Editing a nanobody against an ArsR family regulator

The target is a DNA-binding transcriptional regulator of the ArsR family from Pseudonocardia, possibly a single domain of it.

Target sequence: MSHPRQVVGWAAWFAVLGDPSRLMLLVLIARDGPISVSDLAAASGLKATTVSHSLRLLRVHDMVRTARDGHTVLYRSAPHPVTDLLDRVLTPAGPAHEDAAPR

Starting nanobody (VHH): QVQLQESGGGLVQPGGSLRLSCAASGSLSKINTMGWYRQTPGNQRELVATINTVGFPLYADSLKGRFTISRENAENTVYLQMNSLKPEDTAIYYCKYIKKTSSGDYDFYWGQGTQVTVSS

The predicted pose of the binder on its target:
């Protein structure tokens, strides 16, 4: 059962990221976090409500976590197999190398 | 404690260009992000652009192609080149410094702002 369970788990995580908006937001957070909903909306061109809904789903799946700047909630990557994979695939020499400990 | 010194604002005609700069000093961090936000009366500060120490920029989608952010790490200075300026770019532009602390948390610092006015 371990092999089929691992496949089901990864499939569920990929299904969360099968939405281009959610994947874009996770990548932006990994590269440029900590970052607010309003800044994510500005950077992605998505409406703030769309960003908020996507972040709620990403947080439920433990892919992002929060930090604070006063009253402003900011998002950063959480330690997670998916976020580790994205760091290796999407940013081989990218902005997160010197920031490898932001999670 | 981080201090931010902004310069380069001013009055320019539509279609013109300006280059903003912001130098950071004080208790800086190796891992940081610097950038620019702008504010018009009655509105909250909005993202213009940021850039981290590795050199990856982030832009507000509406400003792509007109504004370019860059940084000089040796001088802890960030620059914003603003081209093809429009009256709607009129705002106070604020420098921001995001310091990653040794505990893994973040501290945020703001400059006092520099006025950019685009009018004929």
């Amino acid at each position: 059962m371990s092999h089929p369970r691992q496949v089901v788990g990864w499939a569920a995580w990929f299904a969360v990221l099968g939405d281009p908006s959610r994947l874009m937001l996770l990548v932006l957070i990994a590269r440029d976090g900590p970052i607010s909903v309003s800044d994510l909306a500005a950077a992605s061109g998505l409406k703030a409500t769309t960003v908020s809904h996507s972040l709620r789903l990403l947080r439920v799946h433990d892919m992002v976590r929060t930090a604070r700047d006063g009253h402003t909630v900011l998002y950063r990557s959480a330690p997670h197999p998916v976020t580790d994979l994205l760091d290796r695939v999407l940013t081989p020499a990218g902005p997160a190398h010197e920031d490898a400990a932001p999670r | 404690q981080v201090q931010l010194q902004e310069s380069g604002g001013g009055l320019v005609q539509p279609g013109g260009s300006l280059r903003l700069s912001c130098a950071a000093s004080g208790s800086l961090s190796k891992i940081n992000t610097m950038g620019w936000y702008r504010q018009t009366p009655g509105n909250q500060r909005e993202l213009v652009a940021t850039i981290n120490t590795v050199g990856f920029p982030l832009y507000a989608d509406s400003l792509k192609g007109r504004f370019t952010i860059s940084r000089e790490n040796a001088e802890n200075t960030v620059y914003l080149q603003m081209n093809s300026l429009k009256p709607e770019d009129t705002a106070i532009y604020y420098c921001k410094y995001i310091k990653k602390t040794s505990s893994g948390d973040y501290d945020f610092y703001w400059g006092q702002g520099t006025q950019v006015t685009v009018s004929s």

Numbering is sequential along each chain, not by an antibody scheme. The structures and binding effects are all computed rather than measured, and may be mistaken.

The site mixes small nonpolar residues, such as target P34, A42 and A43, with charged ones, including R31, D32, D39, D69 and R76. Of the nanobody's three binding loops, CDR1 starts near the target's tail, CDR2 lies against target R31, D32 and A43, and CDR3 covers target P34, D69, L74 and R76. All edits are to the binder, and each trial is compared with the parent, the best design so far.

1. Problem: What do V54F and L58I in CDR2 do? Solution: The variant is expected to be a much weaker binder. In the parent, L58 rests against target D32 and A43, while V54 has no steady partner. Isoleucine branches closer to the backbone and may fit poorly, but the variant has no reliable pose, and the bulkier F54 could also be responsible.

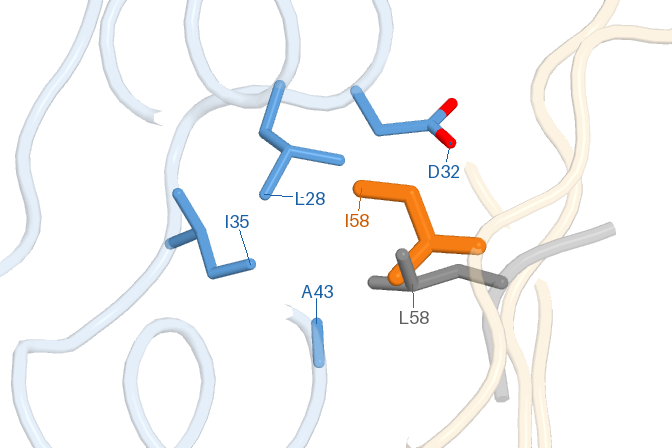
L58I near target L28, D32, I35 and A43, with the old side chain gray, the new one orange and target residues blue. These views use one predicted model apiece and draw its polar contacts as dashes; a bond that most other predictions lack is treated as absent in the text.

2. Problem: How do K30N and T33E in CDR1 fare with I98T in CDR3? Solution: By the model, binding is far less likely. Of the original residues, only I98 has a steady contact, with target P34. The variant cannot be placed with confidence, though a new negative charge near target D32 is a plausible liability.

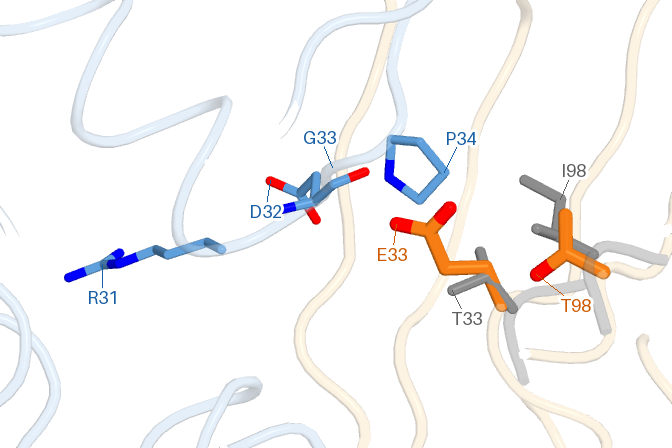
T33E and I98T with target R31, D32, G33 and P34.

3. Problem: What follows from F56L and L58M in CDR2, plus F108M in CDR3? Solution: Much weaker binding is expected. The parent's F56 lies against target R31, and its F108 against target P34, D69 and L74. All three replacements are hydrophobic, yet no dependable pose emerges, suggesting that shape matters as well as greasiness.

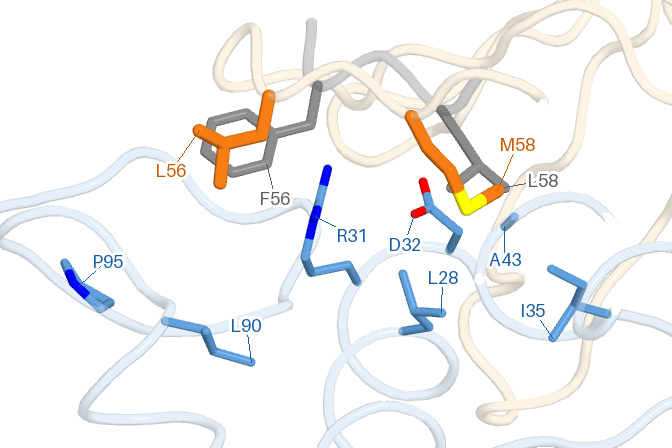
L58M and F56L amid target residues including R31, D32 and A43.

4. Problem: What about two tyrosines, I31Y in CDR1 and L58Y in CDR2? Solution: This design is far less likely to bind, by the model. Binder I31 originally touches target D99 in the tail. The new contacts are uncertain, but a ring may be too large for leucine's place beside target D32 and A43.

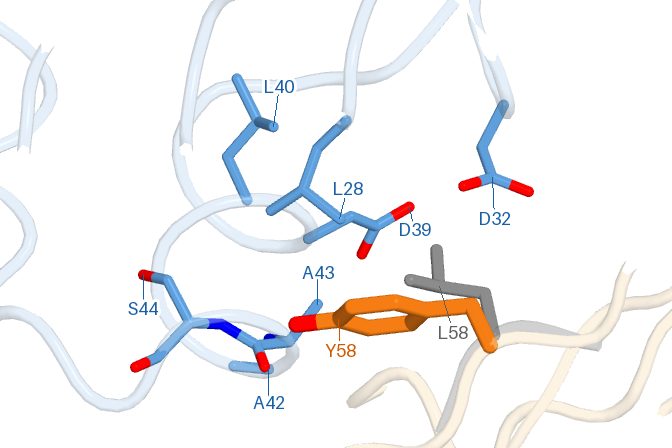
L58Y with target residues including D32, D39, A42 and A43.

5. Problem: How does Y59Q in CDR2 combine with K96L in CDR3? Solution: The pair is expected to give a much weaker binder. The parent's Y59 only grazes target A42 and A43, whereas its K96 forms a salt bridge with target D69. Leucine cannot keep that charge pair, a likely cost, although there is no trustworthy pose to inspect.

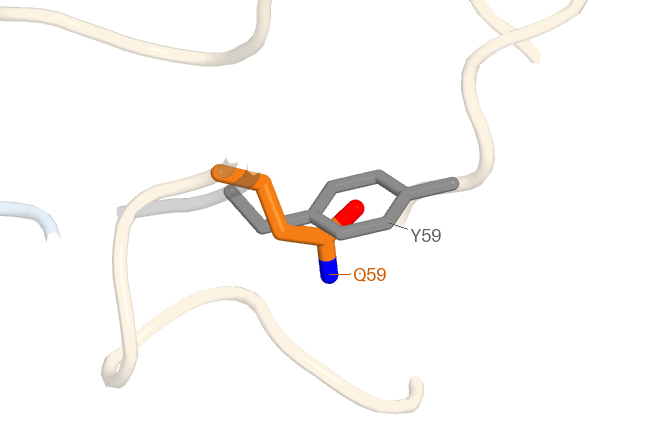
Y59Q, with no target residue close enough to draw.

6. Problem: What happens with V54T, F56S and L58I, all in CDR2? Solution: Binding is less likely, by the model. Serine removes the ring that covers target R31, and isoleucine reshapes the side chain facing target D32 and A43. The pose is uncertain, and contacts do not explain why the drop is smaller than in trial 1.

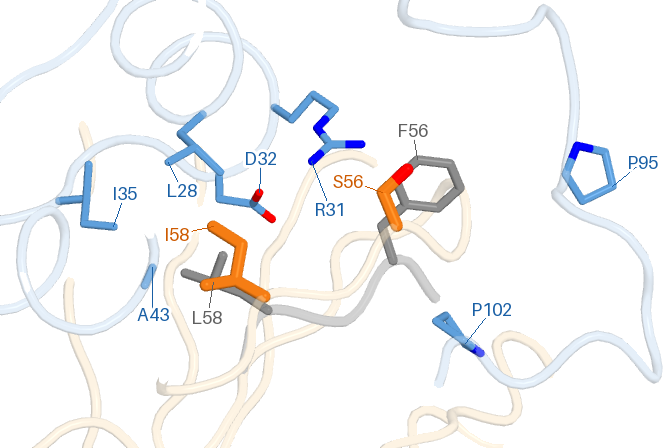
L58I and F56S near target residues including R31, D32 and A43.

7. Problem: Where does L58I in CDR2 lead with K100Y and F108K in CDR3? Solution: A far weaker binder is expected. The parent's K100 merely brushes target A101 and P102. Lysine at 108 might seem suited to target D69, but it gives up the ring that also meets nonpolar P34 and L74. With no settled pose and three edits, the cause stays open.

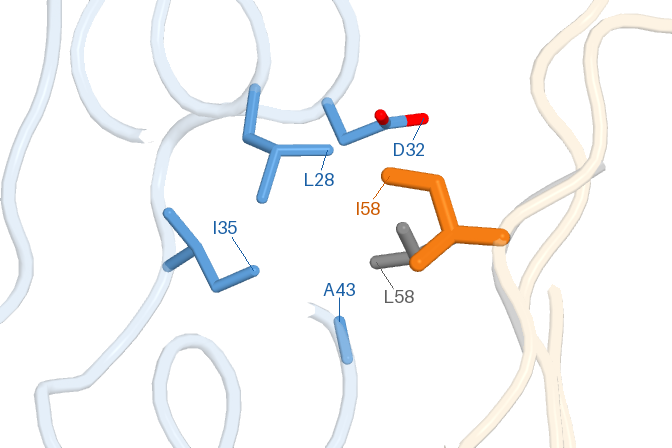
L58I beside target L28, D32, I35 and A43.

8. Problem: What comes of the adjacent CDR2 edits L58Y and Y59P? Solution: The model makes binding much less likely and finds no convincing placement. Proline restricts the backbone and removes its amide hydrogen, which may distort the stretch facing target A42 and A43 just as tyrosine adds bulk there.

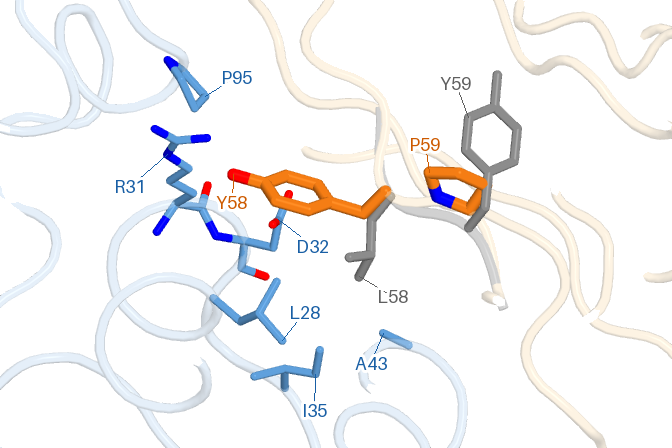
L58Y and Y59P with target residues including D32, I35 and A43.

9. Problem: How do V54Y and Y59L in CDR2 perform with F108D in CDR3? Solution: The variant is expected to bind far more weakly. Of the replaced residues, only F108 packs firmly against the target. Aspartate would lose that nonpolar surface and could repel target D69, though the new arrangement is unresolved.

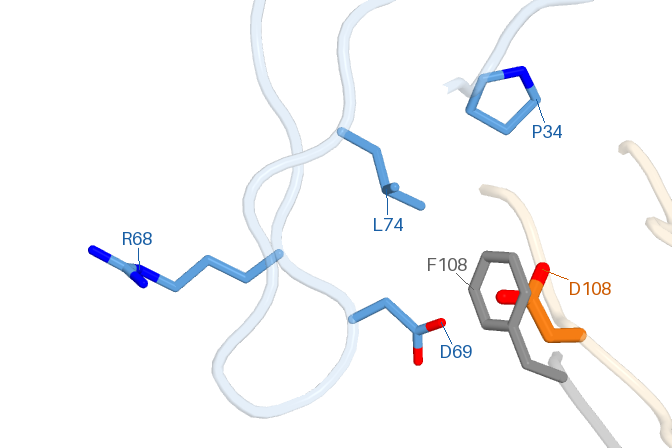
F108D with target P34, R68, D69 and L74.

10. Problem: What do the charge changes K30E and I31K in CDR1 and Y59E in CDR2 bring? Solution: Binding is about as likely as before, by the model, and the parent stays. Binder position 30 still has no steady partner, and 59 still skims target A42 and A43. The contact from I31 to target D99 disappears, as does binder N52's hydrogen bond to the target R31 backbone, so neither seems essential.

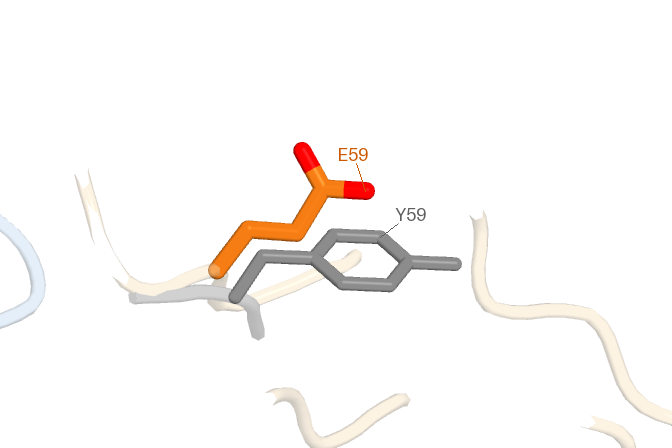
Y59E, with no target residue within drawing distance.

11. Problem: What results from L58Y in CDR2 and Y106K in CDR3? Solution: Expected binding is much weaker, and the pose is doubtful. The parent's Y106 lies against target P34 and R76, so lysine would put a positive charge beside an arginine. L58Y, shared with trials 4 and 8, is also suspect.

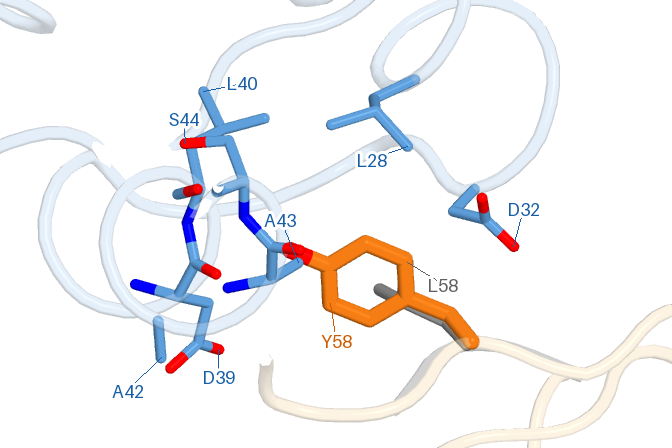
L58Y among target residues including L28, D32 and A43.

12. Problem: What if CDR3 takes I98T, Y106I and F108L? Solution: By the model, the design is much less likely to bind. All three original side chains press on target P34. Aromatic faces pair well with proline rings, so losing both aromatics may be why no reliable complex appears.

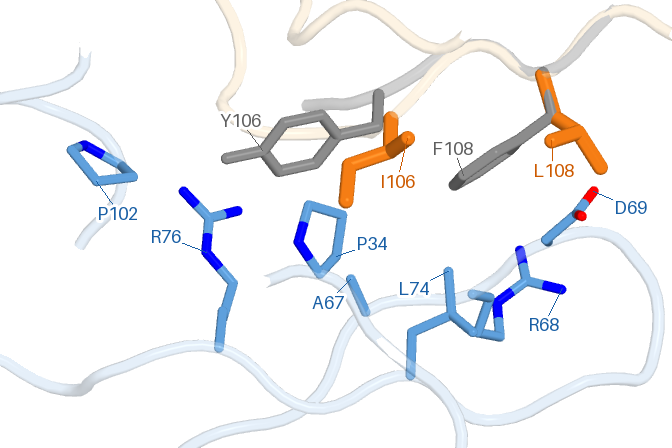
Y106I and F108L with target residues including P34, D69, L74 and R76.

13. Problem: What is the effect of N32H in CDR1 and P57T in CDR2? Solution: The variant is expected to be a stronger binder and becomes the parent. Neither old residue has a steady target contact, nor does H32, but the backbone of T57 now hydrogen-bonds to target R31. Replacing proline frees a backbone amide and relaxes the chain, which plausibly allows this bond, although neither edit is tested alone.

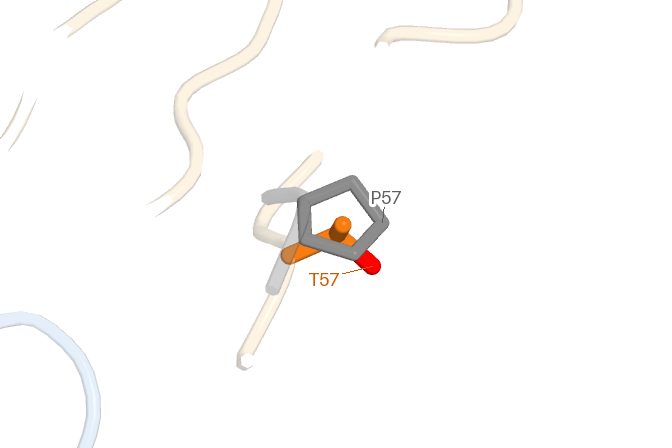
P57T, with no target residue near enough to show.

14. Problem: How do T33K in CDR1, V54R in CDR2 and I98T in CDR3 turn out? Solution: Binding is more likely, by the model, and all three carry forward. Where T33 had no steady partner, K33 hydrogen-bonds to the backbone of target D32 and P34, and binder H32 gains a bond to the target G33 backbone. V54 only brushed target P92, while R54 also lightly reaches target A30, D87 and L90. T98 loosens the contact with target P34. Trial 2 also had I98T, so the contrast suggests that position 33 suits a hydrogen-bond donor better than an acid.

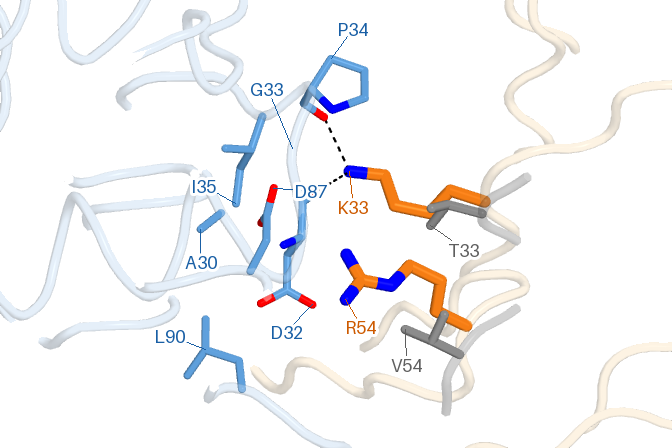
V54R and T33K with target residues including D32, P34, D87 and L90.

15. Problem: What do K33Y in CDR1 and R54Y and F56W in CDR2 produce? Solution: A much weaker binder is expected. The parent's F56 by now nestles among target R31, L90, T91 and P92, where tryptophan may be too large. The lysine that bonds to the target backbone is also gone. No credible pose remains to distinguish these explanations.

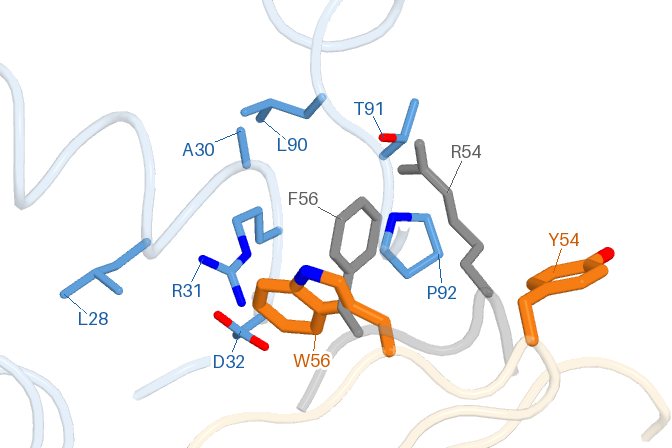
F56W and R54Y near target residues including R31, L90, T91 and P92.

16. Problem: What about N52T in CDR2 with Y106F in CDR3? Solution: This is expected to be a stronger binder, and it becomes the parent. T52 gives up asparagine's bond to the target R31 backbone and only grazes target R31 and D32. F106 keeps tyrosine's contacts with target P34 and R76, suggesting that the hydroxyl is dispensable. Binder T98 now settles against target P34, and binder D105 gains a salt bridge with target R76. These indirect gains may explain the improvement.

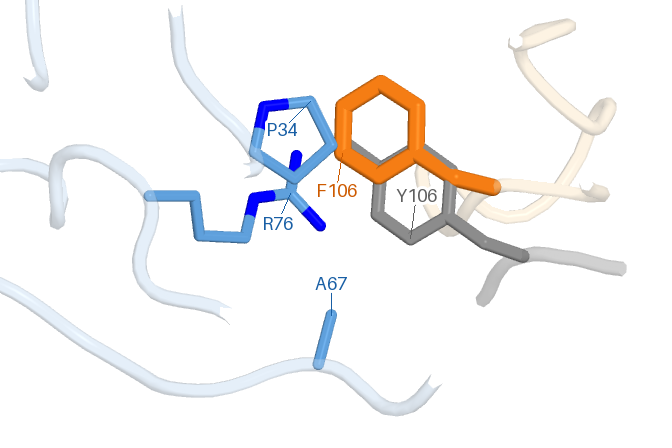
Y106F with target P34, A67 and R76.

17. Problem: How does the design respond to G55R in CDR2 and T98V in CDR3? Solution: It is less likely to bind, by the model. G55 lightly touches target P92 and A93, whereas arginine finds no steady partner, and neighbouring F56 loses target L90 and T91. Valine keeps threonine's contact with target P34, so losing the small, flexible glycine is the likelier cause.

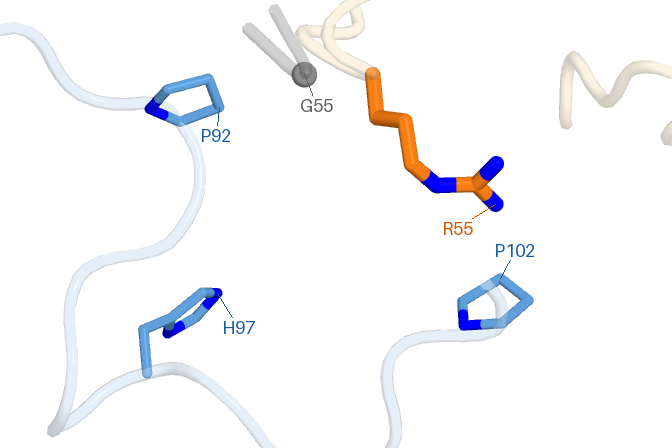
G55R with target P92, H97 and P102.

18. Problem: What happens with T57G in CDR2 and F106L and F108I in CDR3? Solution: Binding is expected to be far weaker. The pose shifts, and G57 loses the backbone bond to target R31, only skimming target D32. L106 keeps target P34 but not R76, while I108 keeps target D69 but not P34 or L74. Binder H32, F56 and D105 also lose their links to target G33, L90 and R76, respectively. The replaced residues may together hold the whole interface in register.

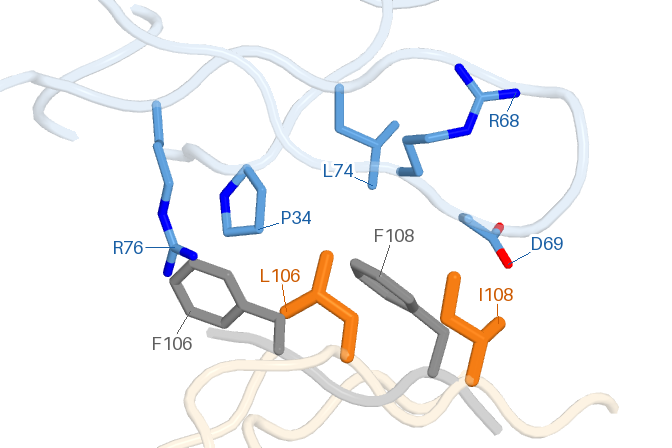
F106L and F108I with target P34, R68, D69, L74 and R76.

19. Problem: Where do F56L and L58I in CDR2 lead with T98S in CDR3? Solution: The model rates binding as much less likely. L56 retains target R31 but loses L90, T91 and P92. I58 retains target D32 but loses A43, and S98 lets go of target P34. Binder K33 gains packing and a salt bridge with target D32, and binder T50 hydrogen-bonds to it, but these apparently cannot replace the lost nonpolar contacts.

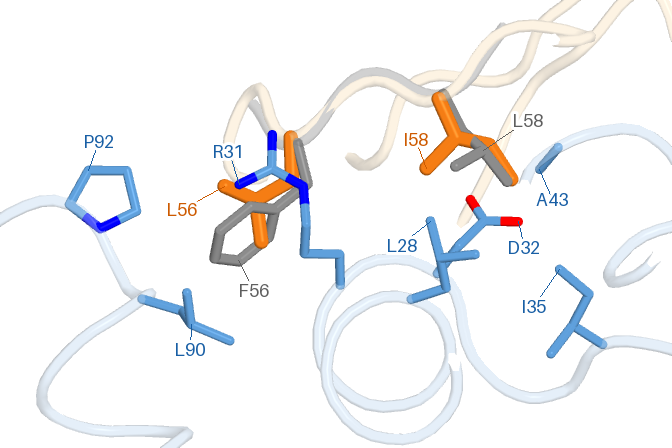
F56L and L58I with target residues including R31, D32, A43, L90 and P92.

The best design comes from trial 16. It carries N32H, T33K, N52T, V54R, P57T, I98T and Y106F, has a confidently modelled interface, and is expected to be a much stronger binder than the start.

Final sequence: QVQLQESGGGLVQPGGSLRLSCAASGSLSKIHKMGWYRQTPGNQRELVATITTRGFTLYADSLKGRFTISRENAENTVYLQMNSLKPEDTAIYYCKYTKKTSSGDFDFYWGQGTQVTVSS

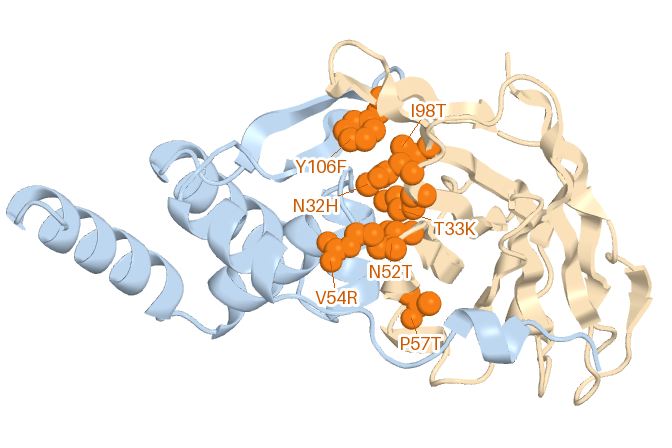
The whole final complex, with the target pale blue, the binder pale orange and side chains that differ from the start as orange spheres.

What does this target want from a binder? The predictions favor aromatic rings at binder 106 and 108 around target P34, supported by a side chain at 98 that reaches the same proline. They also favor phenylalanine at 56 against target R31 and L90 to P92, and leucine at 58 against target D32 and A43. These preferences are inferred from combined edits.

Around that packing, the favored design matches charges: binder K96 pairs with target D69, binder D105 with target R76 and, in the final model, binder R54 with target D87. Binder H32, K33 and R54 hydrogen-bond to the target backbone, while the backbones of binder T57, D61 and G104 bond to target R31, A42 and R76, respectively. The binder's framework contributes Y37 and L47 against target D39.

The predictions argue against acids at binder 33 or 108, nonaromatic replacements at 56, 106 or 108, and swapping out G55, L58 or K96. Here they favor side chains of a particular shape, so even an exchange of one hydrophobic residue for another deserves caution.